# Fitting a helical minibinder to ribosomal protein S17

How does a helix settle on a sheet whose greasy side chains are interspersed with positive charges? This site on the Mycoplasma 30S ribosomal protein S17 mixes isoleucine and leucine with arginine and lysine. Covering the first kind generally pays, while stripping water from the second has a cost.

Target sequence: MEGEGQVRRAKVLTGQVIAVRPKTIVVRIRRIYRIPKYGKLKIKYKKCHAHDERNIAKIGETVSIRATRARSALKRWSLIVPNSEVSSSK

Starting minibinder, 93 residues: SAREEFLEAMIEKLADDFWDRFFEAVRKGDLRPFARLRRRYGGSSAFRRAYRRFERKYRRLRAAGLSADEMIIRLMPSADEILNAIVRIELNQ

Computed backbone of the complex, before any changes:
């Protein structure tokens, strides 16, 4: 009798696209942490590589990404496409 | 690539400088730390819109008497919109 793993909700992060490659975007994600000794806040960024199957994300855009199964050593995220977004309107 | 590494380093420096000015503005209780950024990027409508939204919230929260830490947490999303506008300008230059 085995315990099955709990299904966890995929983590969603929001950040800015800083590089675009074929089917892949690099998103910078804000991290906030407190320096324990002084209680000061620090802000640092990390890079997340996300899959963008249709290459719809552009450099400079703010996007959301969801944790997924690893597609490669670095690519463990997927772009969340807005519900109605198939093309931008102007 | 070397170009990508250069751009990433530039973005990191822009972000560090921006957040230093943000923390200073909250600590000092005025927006003068942003003056040079406004001169440099004030020609962008995206920058101006993000800055205006941030400025309104900054003044409201200050009038409400929040602590610096409370202000930092609540203002951070709107401040990040300004930084994102700056980064977009620099990446698309």
């Amino acid at each position: 009798m085995e315990g099955e793993g709990q299904v966890r909700r995929a983590k969603v992060l929001t950040g800015q696209v800083i590089a675009v490659r074929p089917k892949t975007i690099v998103v910078r994600i804000r991290r906030i942490y407190r320096i324990p000794k002084y209680g000061k806040l620090k802000i640092k960024y990390k890079k997340c590589h996300a899959h963008d199957e249709r290459n719809i994300a552009k450099i400079g855009e703010t996007v959301s990404i969801r944790a997924t199964r690893a597609r490669s050593a670095l690519k463990r995220w997927s772009l969340i496409v807005p519900n109605s977004e198939v093309s931008s309107s102007k | 690539s070397a170009r990508e590494e250069f751009l990433e380093a530039m973005i990191e420096k822009l972000a560090d400088d921006f957040w230093d000015r943000f923390f200073e503005a909250v600590r000092k209780g005025d927006l003068r730390p942003f003056a040079r950024l406004r001169r440099r990027y004030g020609g962008s409508s995206a920058f101006r819109r993000a800055y205006r939204r941030f400025e309104r919230k900054y003044r409201r929260l200050r009038a409400a008497g929040l602590s610096a830490d409370e202000m930092i947490i609540r203002l951070m999303p709107s401040a990040d919109e300004i930084l994102n506008a700056i980064v977009r300008i620099e990446l698309n230059q």

All structures here are computed models, and all binding outcomes are predictions drawn from them, not measurements. Each mutant is compared with the reference, the best design so far.

## 1. M76W and N84E

This pair in binder helix 4 is worth a look, because it is predicted to impair binding. It adds an aromatic ring and a negative charge, but neither the start nor the mutant docks reliably, so contacts cannot explain the result. The start remains the reference.

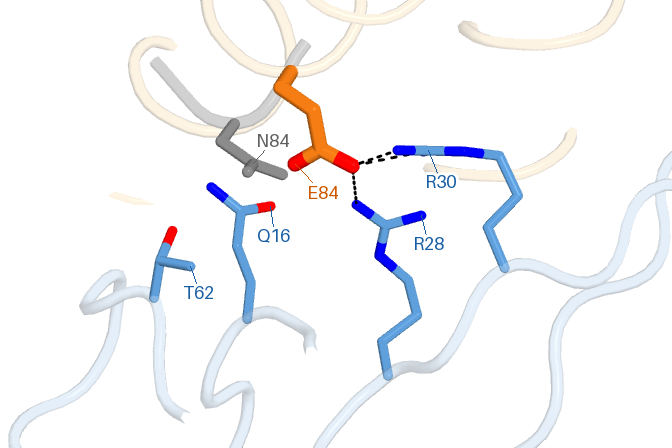
N84E with target Gln16, Arg28, Arg30 and Thr62, showing the old side chain in gray, the new in orange and target residues in blue. These views use one predicted model apiece and draw its polar contacts as dashes; the discussion ignores those that don't recur across predictions.

## 2. V87Y

In the modelled complex, V87Y in helix 4 is an affinity-reducing change. A small branched side chain becomes a large phenol, but the binder's placement is still too uncertain to suggest a cause. Val87 stays.

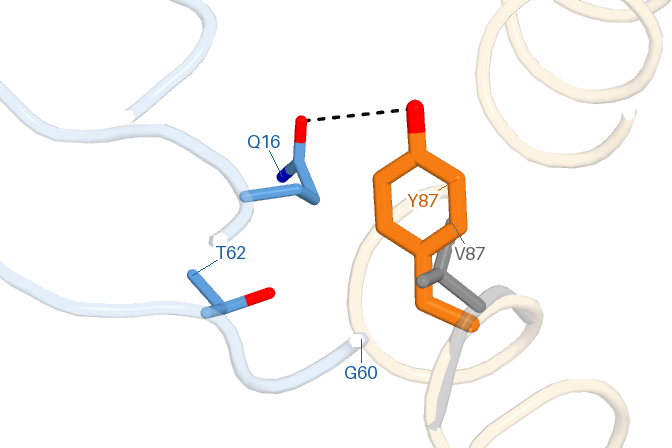
V87Y with target Gln16, Gly60 and Thr62, the old binder superimposed on the new pose.

## 3. L83S

The predicted effect of L83S is stronger binding. The binder now has a definite position, with Ser83 in helix 4 grazing target Arg28 and Tyr45. Such light contact suggests that removing leucine's bulk may matter more than anything serine adds. This mutant becomes the reference.

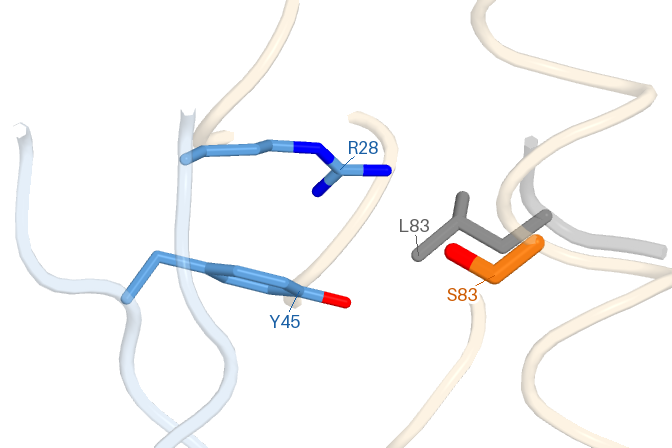
L83S with target Arg28 and Tyr45.

## 4. R88E

R88E deserves a look, because it is predicted to impair binding severely. Arg88 in helix 4 rests against target Gly60, whereas the glutamate mutant has no settled placement. Lost packing or repulsion from neighbouring target Glu61 could be responsible. Arg88 stays.

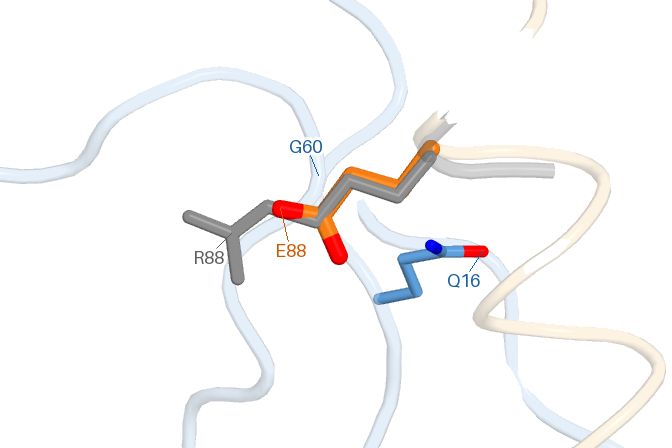
R88E with target Gln16 and Gly60.

## 5. W19M and F23V

In the model, W19M with F23V is an affinity-enhancing change. In helix 1, Trp19 lies against target Arg30 and Ile43 and hydrogen-bonds to Tyr45, while Phe23 covers target Leu41 and Ile43. Their smaller replacements only brush the target, Met19 at Arg30 and Tyr45, Val23 at Ile43.

The binder also shifts. Its Ile11, Ala15 and Asp80 lose packing against target Arg28, Tyr45 and Arg30, respectively. In exchange, its Glu8 meets target Ala19 and forms a salt bridge with Arg21, and its Ile11 reaches target Ile59. Trimming the rings may allow a better overall fit, though neither substitution can be credited alone. Both are carried forward.

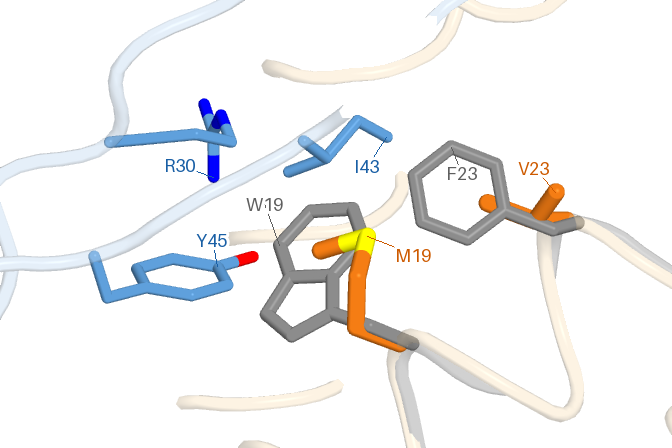
W19M and F23V with target Arg30, Ile43 and Tyr45, the old binder superimposed on the new pose.

## 6. E8Q

The expected effect of E8Q is much weaker binding. Glu8 in helix 1 sits against target Ile18 and Ala19 and forms salt bridges with Arg21 and Lys47. With glutamine, reliable docking disappears. The two side chains are similar in shape, which points to the charge. Glu8 stays.

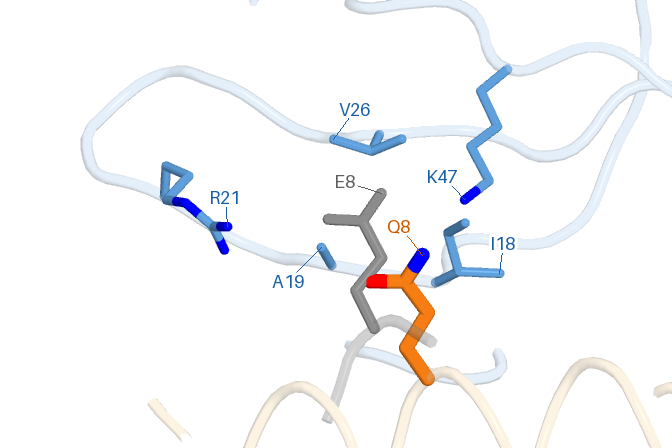
E8Q with target Ile18, Ala19, Arg21, Val26 and Lys47.

## 7. I11A

I11A merits attention, because it greatly impairs predicted binding. Ile11 in helix 1 nestles against target Ile18 and Ile59, and the mutant finds no dependable position. Alanine's methyl group is probably too short to cover this hydrophobic patch. Ile11 stays.

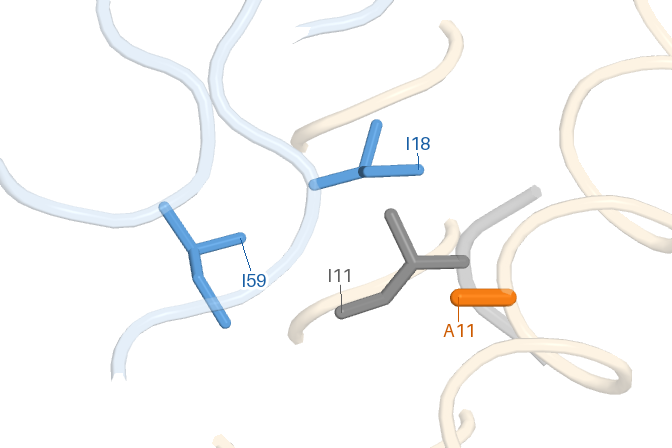
I11A with target Ile18 and Ile59.

## 8. A15E

In the computed complex, A15E sharply reduces affinity. Ala15 in helix 1 lightly touches target Gln16 and Arg28, while glutamate leaves the docking uncertain. Despite the nearby arginine, a carboxylate here may lose water without pairing well. The reference is unchanged.

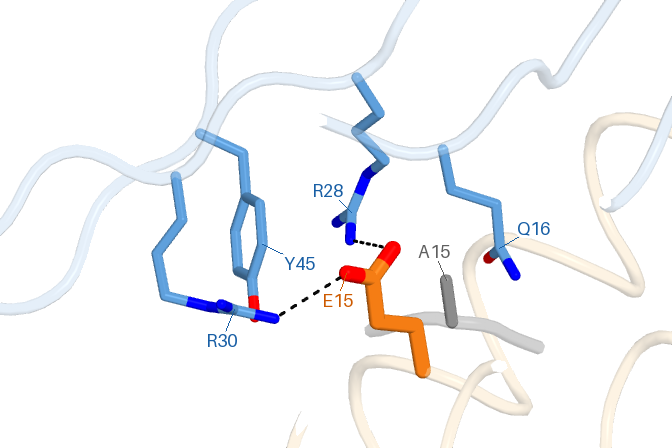
A15E with target Gln16, Arg28, Arg30 and Tyr45.

## 9. E12I

With E12I, binding is expected to get much weaker. Glu12 in helix 1 lies against target Lys47 in a salt bridge, whereas isoleucine contacts target Ile18 and Arg28. Binder Met19 gains packing with target Ile43, but binder Ser83 loses its hydrogen bond to target Gln16. In this orientation, the new packing apparently cannot repay the polar losses. Glu12 stays.

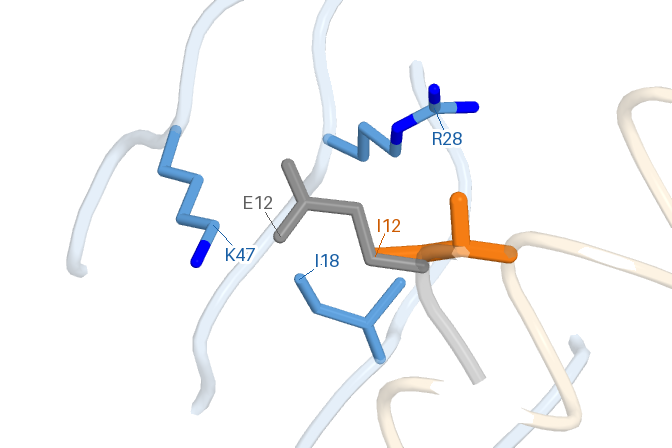
E12I with target Ile18, Arg28 and Lys47.

## 10. N84Y

N84Y is worth examining, because it is predicted to weaken binding greatly. Asn84 in helix 4 hydrogen-bonds to target Gln16 and Thr62 and fits against Gly60 and Glu61. The tyrosine mutant has no clear placement, plausibly because the ring cannot stand in for a compact amide at this spot. Asn84 stays.

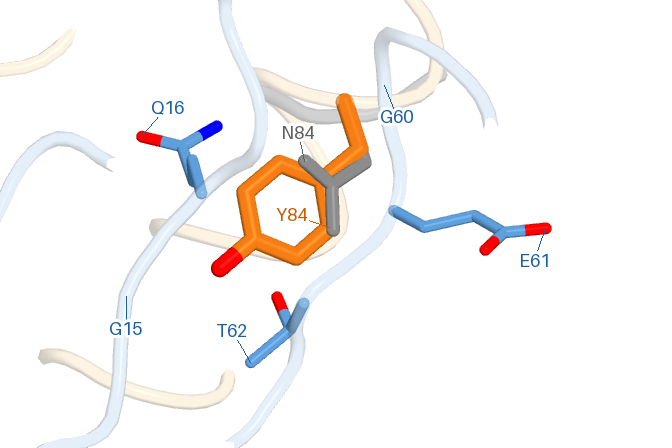
N84Y with target Gly15, Gln16, Gly60, Glu61 and Thr62, the mutant superimposed on the earlier pose.

## 11. A15I

In the modelled complex, A15I is an affinity-enhancing change. Ile15 keeps alanine's light contacts with target Gln16 and Arg28 and also skims Ile18, while binder Asp80 gains packing against target Gln16. Set beside A15E, this suggests that the position accepts extra bulk when it is nonpolar. This mutant becomes the reference.

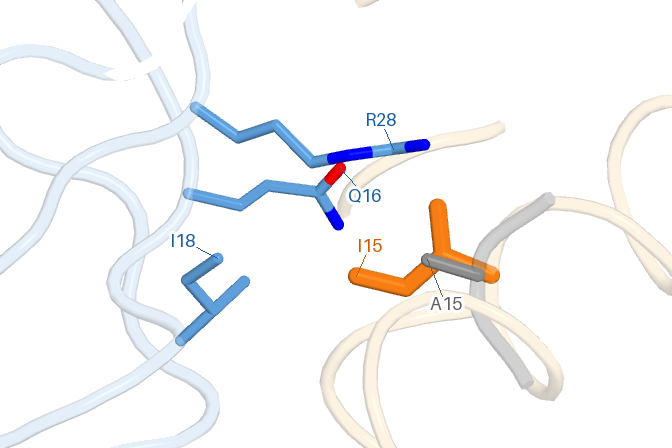
A15I with target Gln16, Ile18 and Arg28.

## 12. E70P

The predicted effect of E70P is far weaker binding. Glu70 only grazes target Arg34, yet the mutant no longer docks convincingly. Proline lacks a backbone amide hydrogen and may distort helix 4, although the lost charge could also contribute. Glu70 stays.

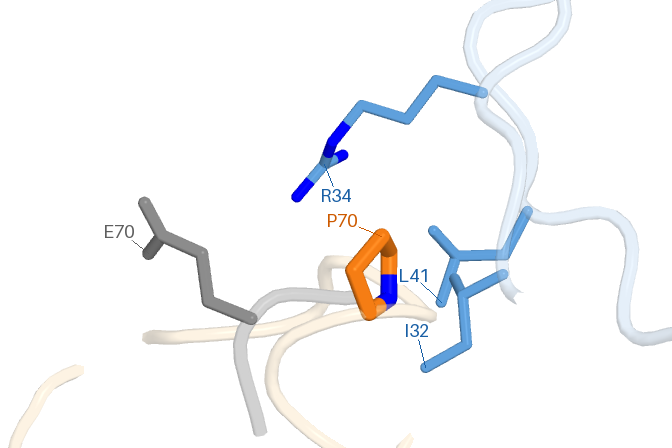
E70P with target Ile32, Arg34 and Leu41, the mutant superimposed on the earlier pose.

## 13. E12Y and N84Y

This pair is worth a look, because it leaves predicted binding about the same. In the reference, Glu12 contacts target Ile18 and forms salt bridges with Arg28 and Lys47, while Asn84 hydrogen-bonds to target Gln16 and Thr62.

The mutant docks differently. Its Tyr12 lies against target Arg30 and Ile32 and hydrogen-bonds to their backbone, and its Tyr84 meets target Ile43 and hydrogen-bonds to Tyr45. These new partners may explain why N84Y is tolerated here. Neither substitution is kept.

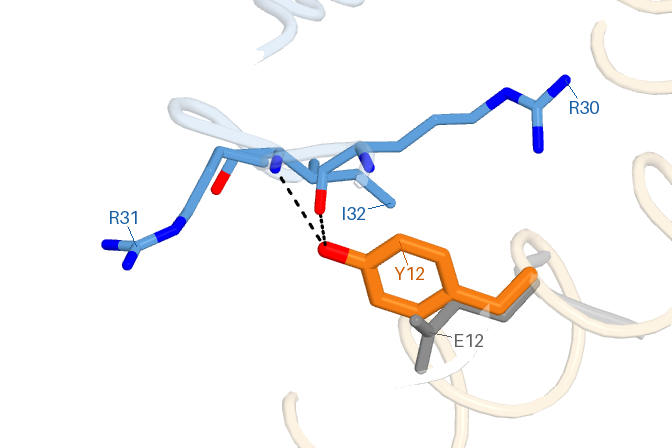
E12Y with target Arg30, Arg31 and Ile32, the old binder superimposed on the new pose.

## 14. E12T

In the model, E12T is roughly affinity-neutral. Glu12's salt bridges are lost, and the binder adopts a different pose, with Thr12 just reaching target Arg30 and Ile32. Taken with E12I and E12Y, this suggests that the glutamate matters in the reference orientation but is dispensable in others. Glu12 stays.

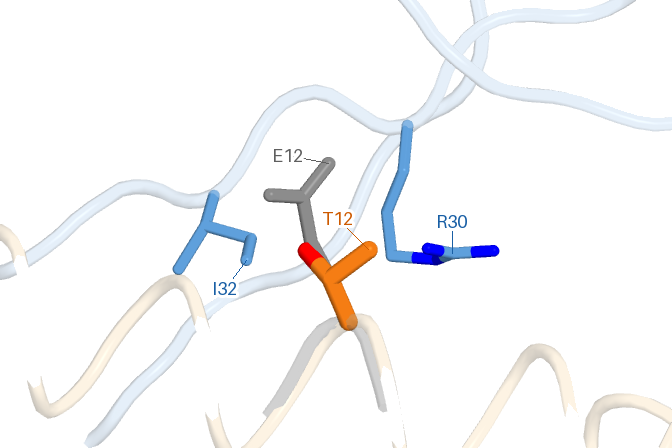
E12T with target Arg30 and Ile32, the old binder superimposed on the new pose.

## 15. L14I

With L14I, binding is expected to get neither appreciably stronger nor weaker. Neither side chain at this helix 1 position keeps a consistent contact with the target, so the swap probably leaves the interface alone. Leu14 stays.

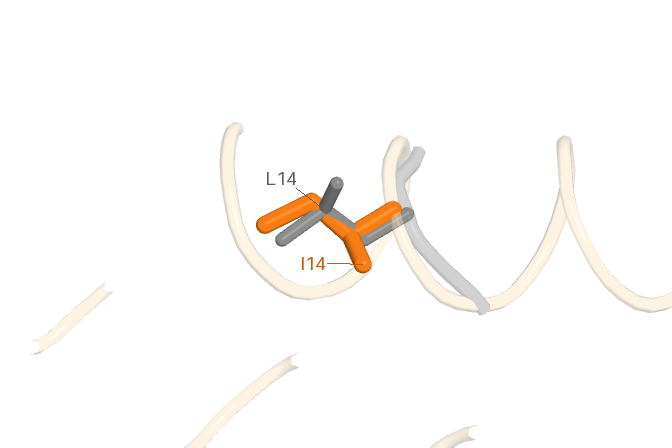
L14I, with no target residue near enough to draw.

## 16. I72R

I72R deserves attention, because it is predicted to impair binding severely. Ile72 in helix 4 presses against target Leu41, and with arginine the binder has no reliable position. A long, charged side chain likely suits this hydrophobic contact poorly, especially on a positive surface. Ile72 stays.

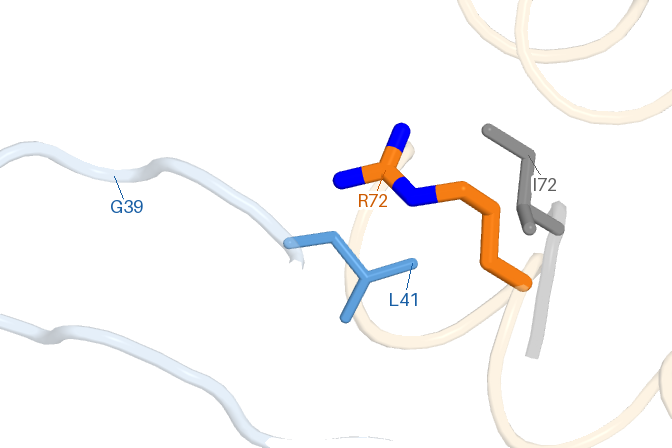
I72R with target Gly39 and Leu41.

## The resulting design

The best design carries A15I, W19M, F23V and L83S. It is predicted to bind far better than the start, through a confidently modelled interface.

Final sequence: SAREEFLEAMIEKLIDDFMDRFVEAVRKGDLRPFARLRRRYGGSSAFRRAYRRFERKYRRLRAAGLSADEMIIRLMPSADEISNAIVRIELNQ

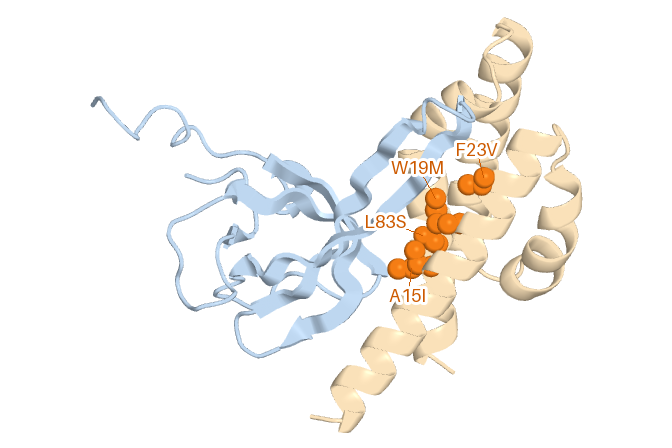
The whole final complex, with the target in pale blue, the binder in pale orange and side chains that differ from the start as orange spheres.

## What this target wants from a binder

On helix 1, the predictions favor acids beside hydrophobic side chains. Glu8 pairs with target Arg21 and Lys47, Glu12 with target Arg28 and Lys47, and Asp16 with target Arg28. Ile11 covers target Ile18 and Ile59. Isoleucine is preferred at binder position 15, and methionine and valine together over the aromatics at 19 and 23.

Helix 4 begins with packing: Asp69, Ile72 and Ile73 meet target Leu41, and Met76 lies across target Arg30, Ile32 and Ile43. Compact polar residues follow, with Asp80 pairing with target Arg30, Ser83 hydrogen-bonding to target Gln16, and Asn84 to target Gln16 and Thr62. Farther along, Arg88 hydrogen-bonds to the backbone of target Gly60, and Leu91 covers target Ile59.

For this orientation, the predictions argue against removing the binder's charge at 8 or 12, shrinking 11, placing bulky residues at 83 or 84, and introducing proline at 70 or arginine at 72. They also disfavor glutamate at 15 or 88: even on a positive surface, an acid seems to help only where it can pair well.